Client: A tryptophan stands out at this site on the target, a protein adenylyltransferase. How does the nanobody approach it?

Target sequence: MPFGIDASKNKLEDFCRRWKIREMSLFGSALRDDFTPESDIDILVSFFEDARWSLFDWVDMIEELKEITGREVDLVEQESLRNPFRRRTILANREIIYAATRS

Starting nanobody: QVQLQESGGGLVQAGGSLRLSCAASGYGLIVLDAGWYRQAPGKEREFVAAIDPDGSTDYADSVKGRFTISRDNAKNTVYLQMNSLKPEDTAVYYCAAIIYVDGSRLYWGQGTQVTVSS

Co-folded model of the target and the binder:
């Protein structure tokens, strides 16, 4: 992970469980060679079907992610990507950092 | 390119009223959940009010009964009617919205100053 200090991994896993996240990925600028400590992080999330998050919840999620990562965060819901070319490009070039398991 | 622009702030005496507007501009956008936060100098930003796409509202306890949030979906605009203003309401008011263009994201306005004099 370009910002991927392992110290954040447990916090990210806990975050994803609490916010009903099925999958979390890095994409965009977070994966480029010119990524710096000051760069914003583009995060893609897919939620479980029973998640319904208000404005307040989105603000809280982003603030918690800023605390965990130490950076400004741009959070995008995967299912809201409707342009097929852009969606394909993002999904092909993402780095999955959390995926929920079902056994 | 999506932008949120607040307007309607200013100076008002205690007991007065102001109406804030927040207009979303950009091509092909839909405003989903939207609301207002405020930040006084030296304090953390705090929630004020929110409204969902169906018109359901939520308010901070400190403003219930005095503030009313509303929306005009045709204009992509959200309003905050502020009545019975108190000096404690003095802050920069920020519009926030989840906006769908291609991928839902959180956007913030630049803020509008509200000053309530005693």
């Amino acid at each position: 992970m370009p910002f991927g200090i392992d110290a954040s991994k447990n916090k990210l896993e806990d975050f994803c469980r609490r916010w009903k996240i099925r999958e979390m990925s890095l994409f965009g600028s977070a994966l480029r060679d010119d990524f710096t400590p000051e760069s914003d992080i583009d995060i893609l999330v897919s939620f479980f079907e029973d998640a319904r998050w208000s404005l307040f919840d989105w603000v809280d999620m982003i603030e918690e992610l800023k605390e965990i990562t130490g950076r400004e965060v741009d959070l995008v819901e995967q299912e809201s990507l409707r342009n097929p070319f852009r969606r394909r490009t993002i999904l092909a070039n993402r780095e999955i950092i959390y995926a929920a398991t079902r056994s | 390119q999506v932008q949120l622009q607040e307007s309607g702030g200013g100076l008002v005496q205690a007991g007065g009223s102001l109406r804030l507007s927040c207009a979303a501009s950009g091509y092909g956008l839909i405003v989903l959940d939207a609301g207002w936060y405020r930040q006084a100098p030296g304090k953390e930003r705090e929630f004020v009010a929110a409204i969902d796409p169906d018109g359901s509202t939520d308010y901070a306890d400190s403003v219930k009964g005095r503030f009313t949030i509303s929306r005009d979906n045709a204009k992509n605009t959200v309003y905050l009617q502020m009545n019975s203003l108190k000096p404690e309401d003095t802050a920069v008011y920020y519009c926030a919205a989840i906006i769908y263009v291609d991928g839902s994201r959180l956007y913030w306005g630049q803020g509008t100053q509200v000053t309530v004099s005693s």

Consultant: That is the target's W58, in a greasy helical patch with L55, F56, V59 and I62. The nanobody covers it with framework and CDR residues, while CDR3 also reaches the target's D74 to R86 stretch. Numbering runs sequentially along each chain. All structures and binding effects here come from computer modelling, not measurement. Each round is compared with the parent, the best design so far.

Client: Round one changes the binder's CDR3: Y to M at position 100 and G to D at 103. Y100 rests on target S80 and R82, and G103 forms a backbone hydrogen bond with S80.

Consultant: The pair is expected to help and becomes the parent. M100 keeps only R82. D103 trades the S80 bond for packing on target V76 and a salt bridge with R86, while binder D102 loses its hold on N83. Neither swap can be credited separately here.

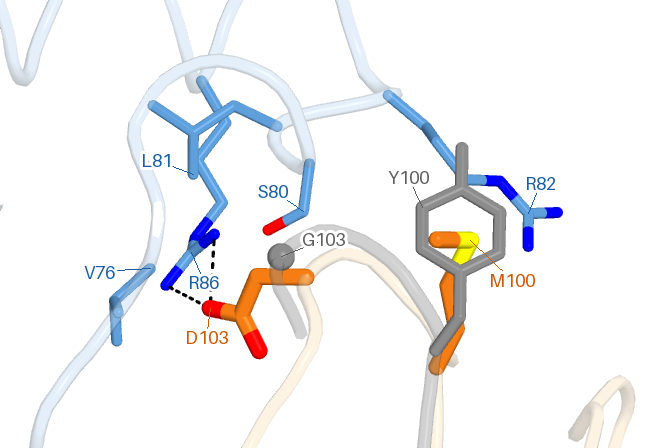
G103D and Y100M near target S80, R82 and R86, with old side chains gray, new ones orange and target residues blue. Each close-up shows one of several predicted models, with close polar atoms joined by dashes; the discussion ignores those that don't recur across predictions.

Client: What about V to F at 101, D to E at 102 and S to W at 104? Their backbones bond to the target, the first two at R82 and the third at S80.

Consultant: These are expected to hurt badly. W104 adds contacts with target E77 and S80, and E102 keeps its bond, but F101 has no steady partner. The extra bulk may suit this loop poorly.

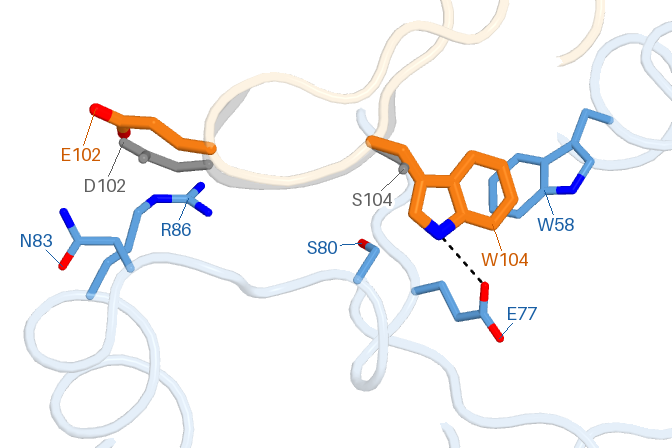
D102E and S104W beside target E77, S80 and R86.

Client: Next come D to S at 103, S to R at 104 and L to Y at 106. Besides the R86 salt bridge and S80 bond, this involves L106, which lies against target V59 and I62.

Consultant: Expect them to hurt severely. The model cannot place the nanobody reliably, so no contacts identify a culprit.

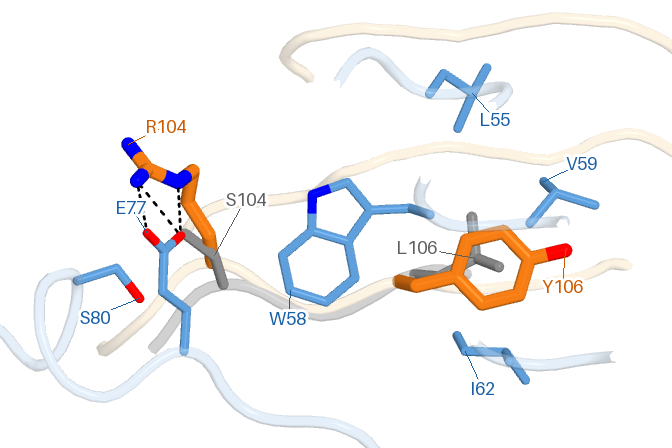
L106Y and S104R near target V59, I62 and S80.

Client: And D to Y at 102, D to N at 103 and R to S at 105? The aspartates engage target R82 and R86, while R105 pairs with target D42 and D74.

Consultant: This too is expected to hurt greatly, and no dependable binding arrangement emerges. Removing the charges behind those salt bridges is a plausible cause.

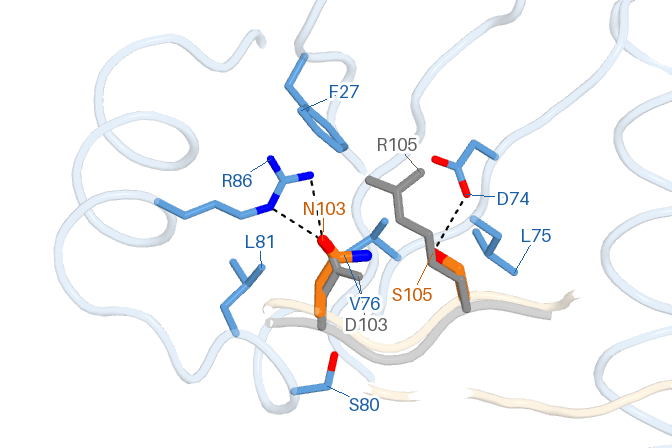
R105S and D103N near target D74, V76 and R86.

Client: Suppose D to S at 103 comes with L to F at 106, altering the partners of target R86 and of V59 and I62?

Consultant: The swaps are expected to hurt heavily, leaving the docking uncertain. The lost charge, the larger ring or both could be responsible.

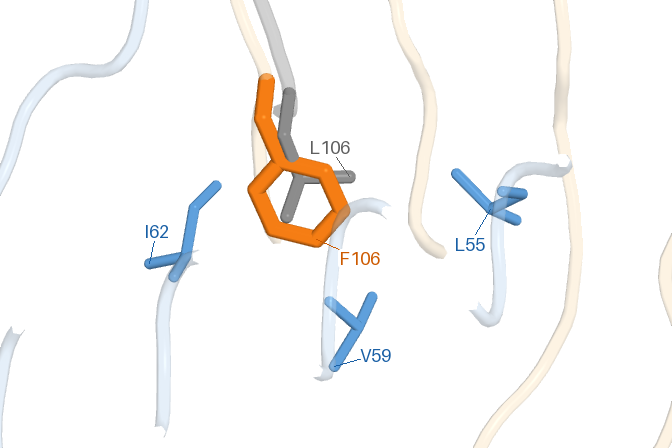
L106F beside target L55, V59 and I62.

Client: Round six has D to F at 33 in CDR1, S to I at 104 and L to I at 106. D33 touches target L55, S104 bonds to S80, and L106 covers V59 and I62.

Consultant: It is expected to hurt a great deal, with no trustworthy complex to inspect. Adding hydrophobic residues near a greasy patch evidently guarantees nothing.

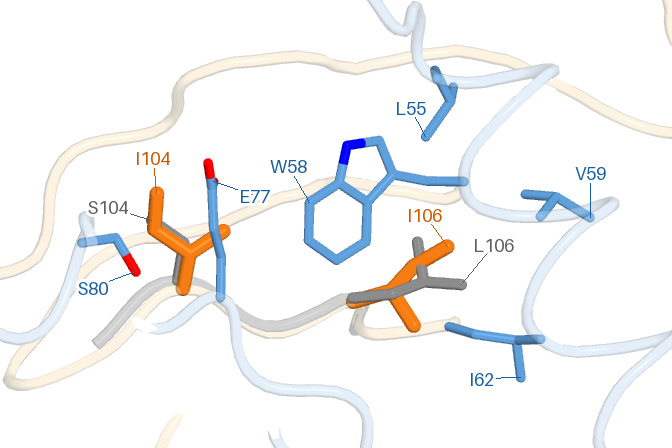
S104I and L106I near target W58, V59 and S80.

Client: How about G to A at 35 and A to S at 96? G35 grazes target L55, and A96 sits against it.

Consultant: Those are expected to hurt. A35 and binder L106 now meet L55, but S96 hardly reaches it, and binder V101 loses its R82 bond. A polar hydroxyl may be a poor neighbour for that leucine.

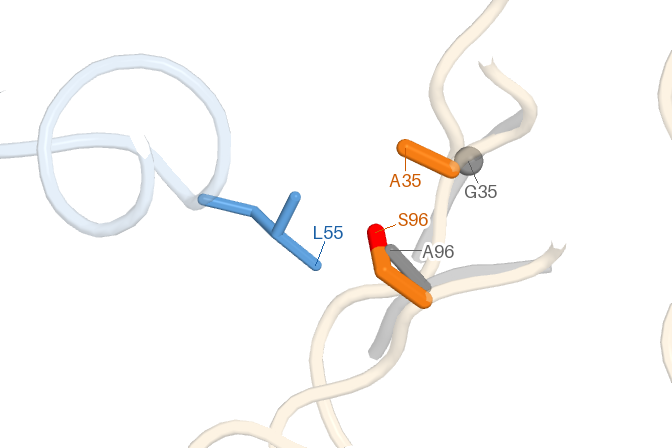
A96S and G35A around target L55.

Client: What if only D to G at 103 is made, giving up target V76 and the R86 salt bridge?

Consultant: That reversal is expected to help and gives the new parent. G103 regains its backbone bond with target S80, M100 reaches S80, and D102 bonds to the R82 and N83 backbones again. Loop shape seems to outweigh the salt bridge. Only M100 now differs from the start, so it earns the credit for the gain so far.

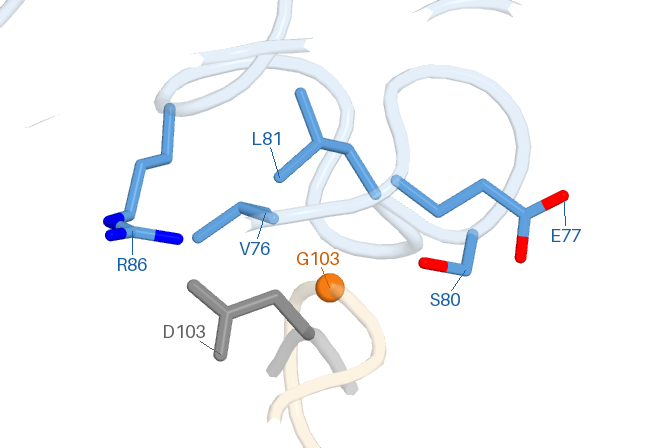
D103G near target V76, S80 and R86.

Client: Now take A to G at 96, S to V at 104 and R to G at 105. A96 touches target L55, S104 bonds to E77 and S80, and R105 meets D74 and V76.

Consultant: Together they are expected to hurt sharply. V104 reaches target W58 and keeps the backbone bonds, but has no hydroxyl for S80. Both glycines make only glancing contact, and the D74 salt bridge disappears. Any of these losses could matter.

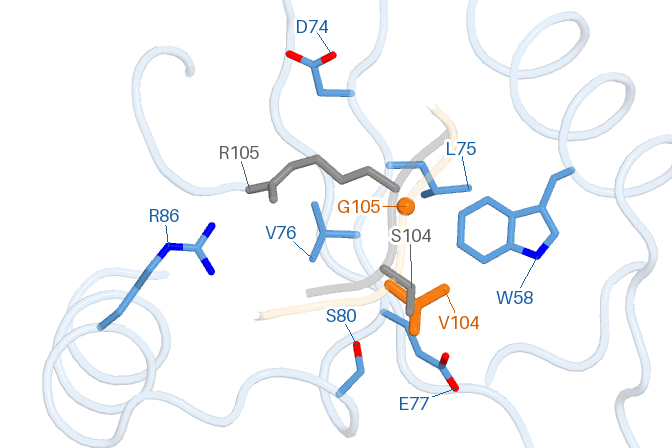
S104V and R105G near target W58, D74 and S80.

Client: And D to E at the binder's position 58, a CDR2 residue with no steady target contact?

Consultant: No real change is expected, so the parent stays. The glutamate finds no lasting partner either.

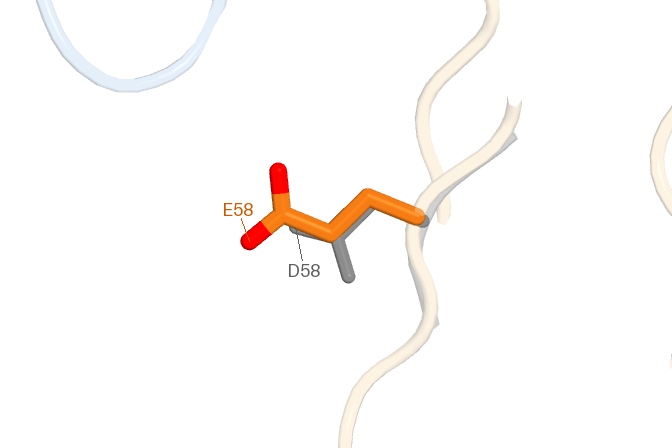
D58E in the binder, with no target residue close enough to draw.

Client: Round eleven brings M to S at 100, S to N at 104 and R to D at 105. M100 lies on target S80 and R82, S104 bonds to E77 and S80, and R105 pairs with D74.

Consultant: The trio is expected to hurt considerably. S100 bonds to target R82 but loses the packing, and N104 drops the E77 bond. D105 merely brushes L75 and V76, and its charge probably repels D74.

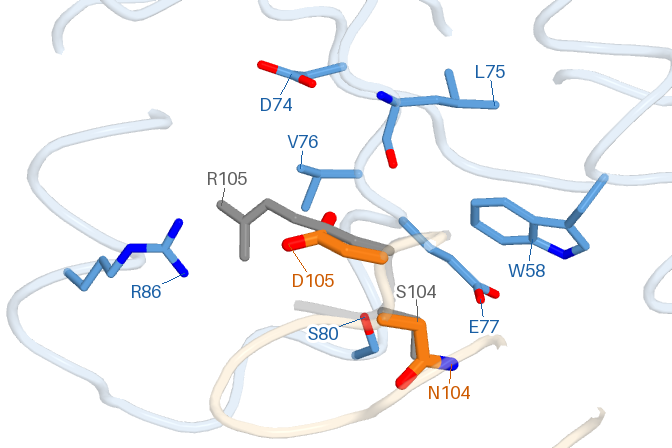
S104N and R105D near target D74, E77 and S80.

Client: What of G to D at 35 and A to F at 96, two small residues bordering target L55?

Consultant: They are expected to hurt markedly, and the model settles on no convincing placement. There may be little room there for a charge or a ring.

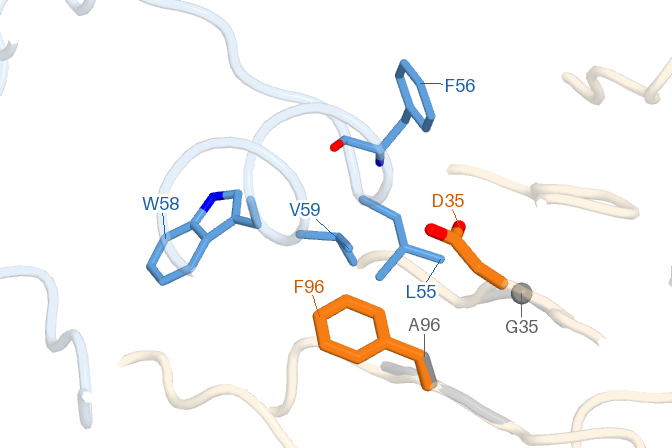
A96F and G35D overlaid on the parent's pose, near target L55, F56 and V59.

Client: Then I to L at 98, V to D at 101 and S to T at 104? I98 contacts target L55 and W58, V101 bonds to R82, and S104 to E77 and S80.

Consultant: This set is expected to help, and all three swaps carry forward. L98 keeps both contacts, D101 has no steady one, and binder D33 gains a bond to the L55 backbone. T104 retains serine's bonds while leaning on target W58. Having both a hydroxyl and a methyl may explain the gain, though that swap is not isolated.

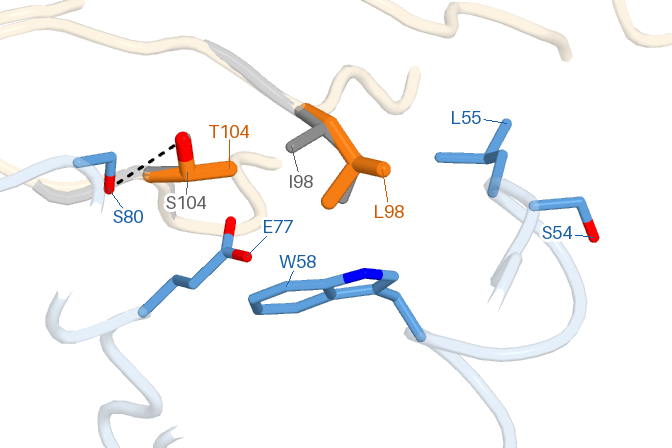
S104T and I98L near target L55, W58, E77 and S80.

Client: What about D to L at 102? The aspartate bonds to the target's R82 and N83 backbones and forms a salt bridge with R86.

Consultant: It is expected to hurt. Leucine only rests against R86, and binder G103 loses its S80 bond. The aspartate's polar contacts probably steady the loop.

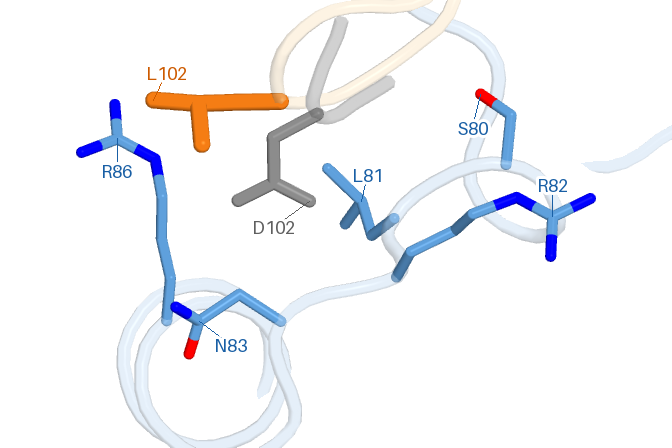
D102L near target R82, N83 and R86.

Client: And A to T at 34 with L to E at 98? A34 skims target L55, while L98 covers L55 and W58.

Consultant: Expect that pair to hurt substantially, with no reliable fit. Burying a carboxylate against hydrophobic side chains is a likely cost, though T34 may contribute.

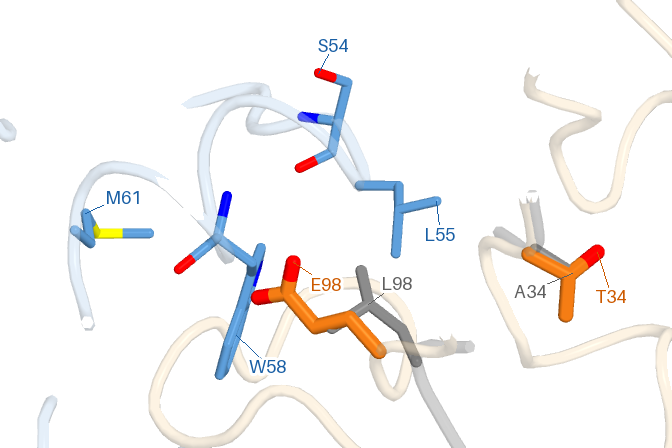
L98E and A34T overlaid on the parent's pose, near target L55 and W58.

Client: How does L to I at 98 fare alone, at that same contact with target L55 and W58?

Consultant: It is expected to make little difference, and L98 stays. Isoleucine touches both residues, although binder M100 slips off R82. This suggests that round thirteen's gain comes from D101, T104 or both.

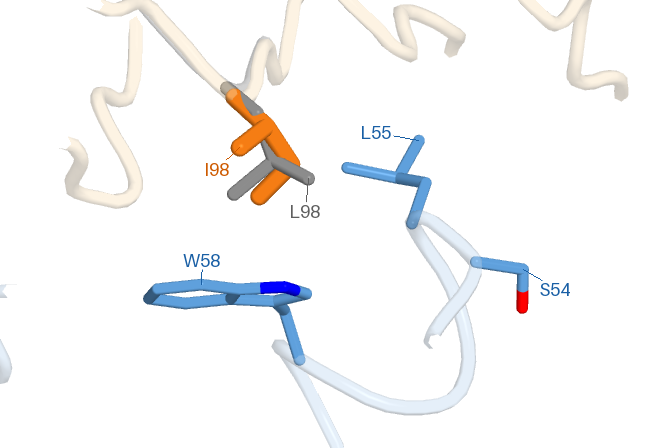
L98I beside target L55 and W58.

Client: And G to S at 103, where glycine bonds to the target's S80 backbone?

Consultant: That is expected to hurt a lot. Serine meets target L81 instead, M100 leaves S80, and D102 loses some of its hold on R82 and N83. Aspartate also breaks the S80 bond, so this turn probably needs glycine's backbone freedom.

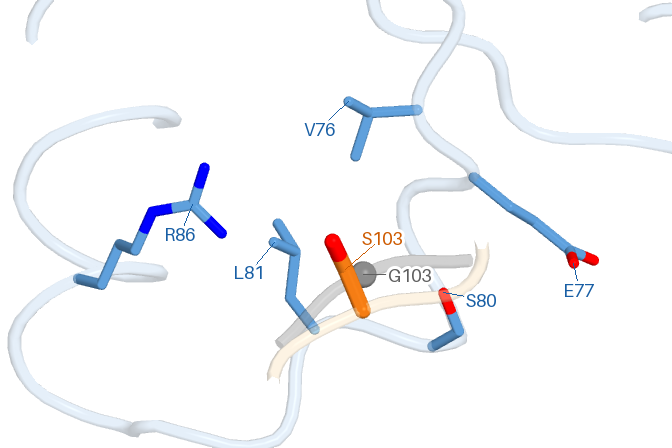
G103S near target S80, L81 and R86.

Client: Which design comes out best?

Consultant: The one from round thirteen, carrying L98, M100, D101 and T104. It is predicted to bind far better than the start, with a confidently modelled interface.

Final nanobody: QVQLQESGGGLVQAGGSLRLSCAASGYGLIVLDAGWYRQAPGKEREFVAAIDPDGSTDYADSVKGRFTISRDNAKNTVYLQMNSLKPEDTAVYYCAALIMDDGTRLYWGQGTQVTVSS

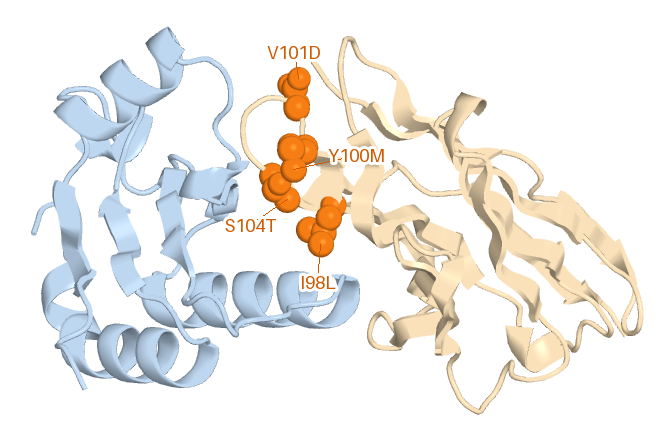
The final complex, with the target pale blue, the binder pale orange and side chains that differ from the start as orange spheres.

Client: So what does this target want from a binder?

Consultant: On the greasy patch, the predictions favor small binder residues at 35 and 96 beside target L55, leucine or isoleucine at 98 against W58, and keeping L106 over V59 and I62. Framework Y37, F47 and W108 complete that cover and R45 pairs with target E63, though none of these four is varied.

Further along, they favor methionine at 100 on target S80 and R82, aspartate at 102 for R82, N83 and R86, glycine at 103 for the S80 backbone, a small hydroxyl residue such as threonine at 104, and arginine at 105 for D74. They argue against any side chain at 103 and against losing D102's polar contacts. Less firmly, since those swaps come in groups, they discourage new charges against L55 and W58, large rings at 96, 104 or 106, and removing R105's positive charge.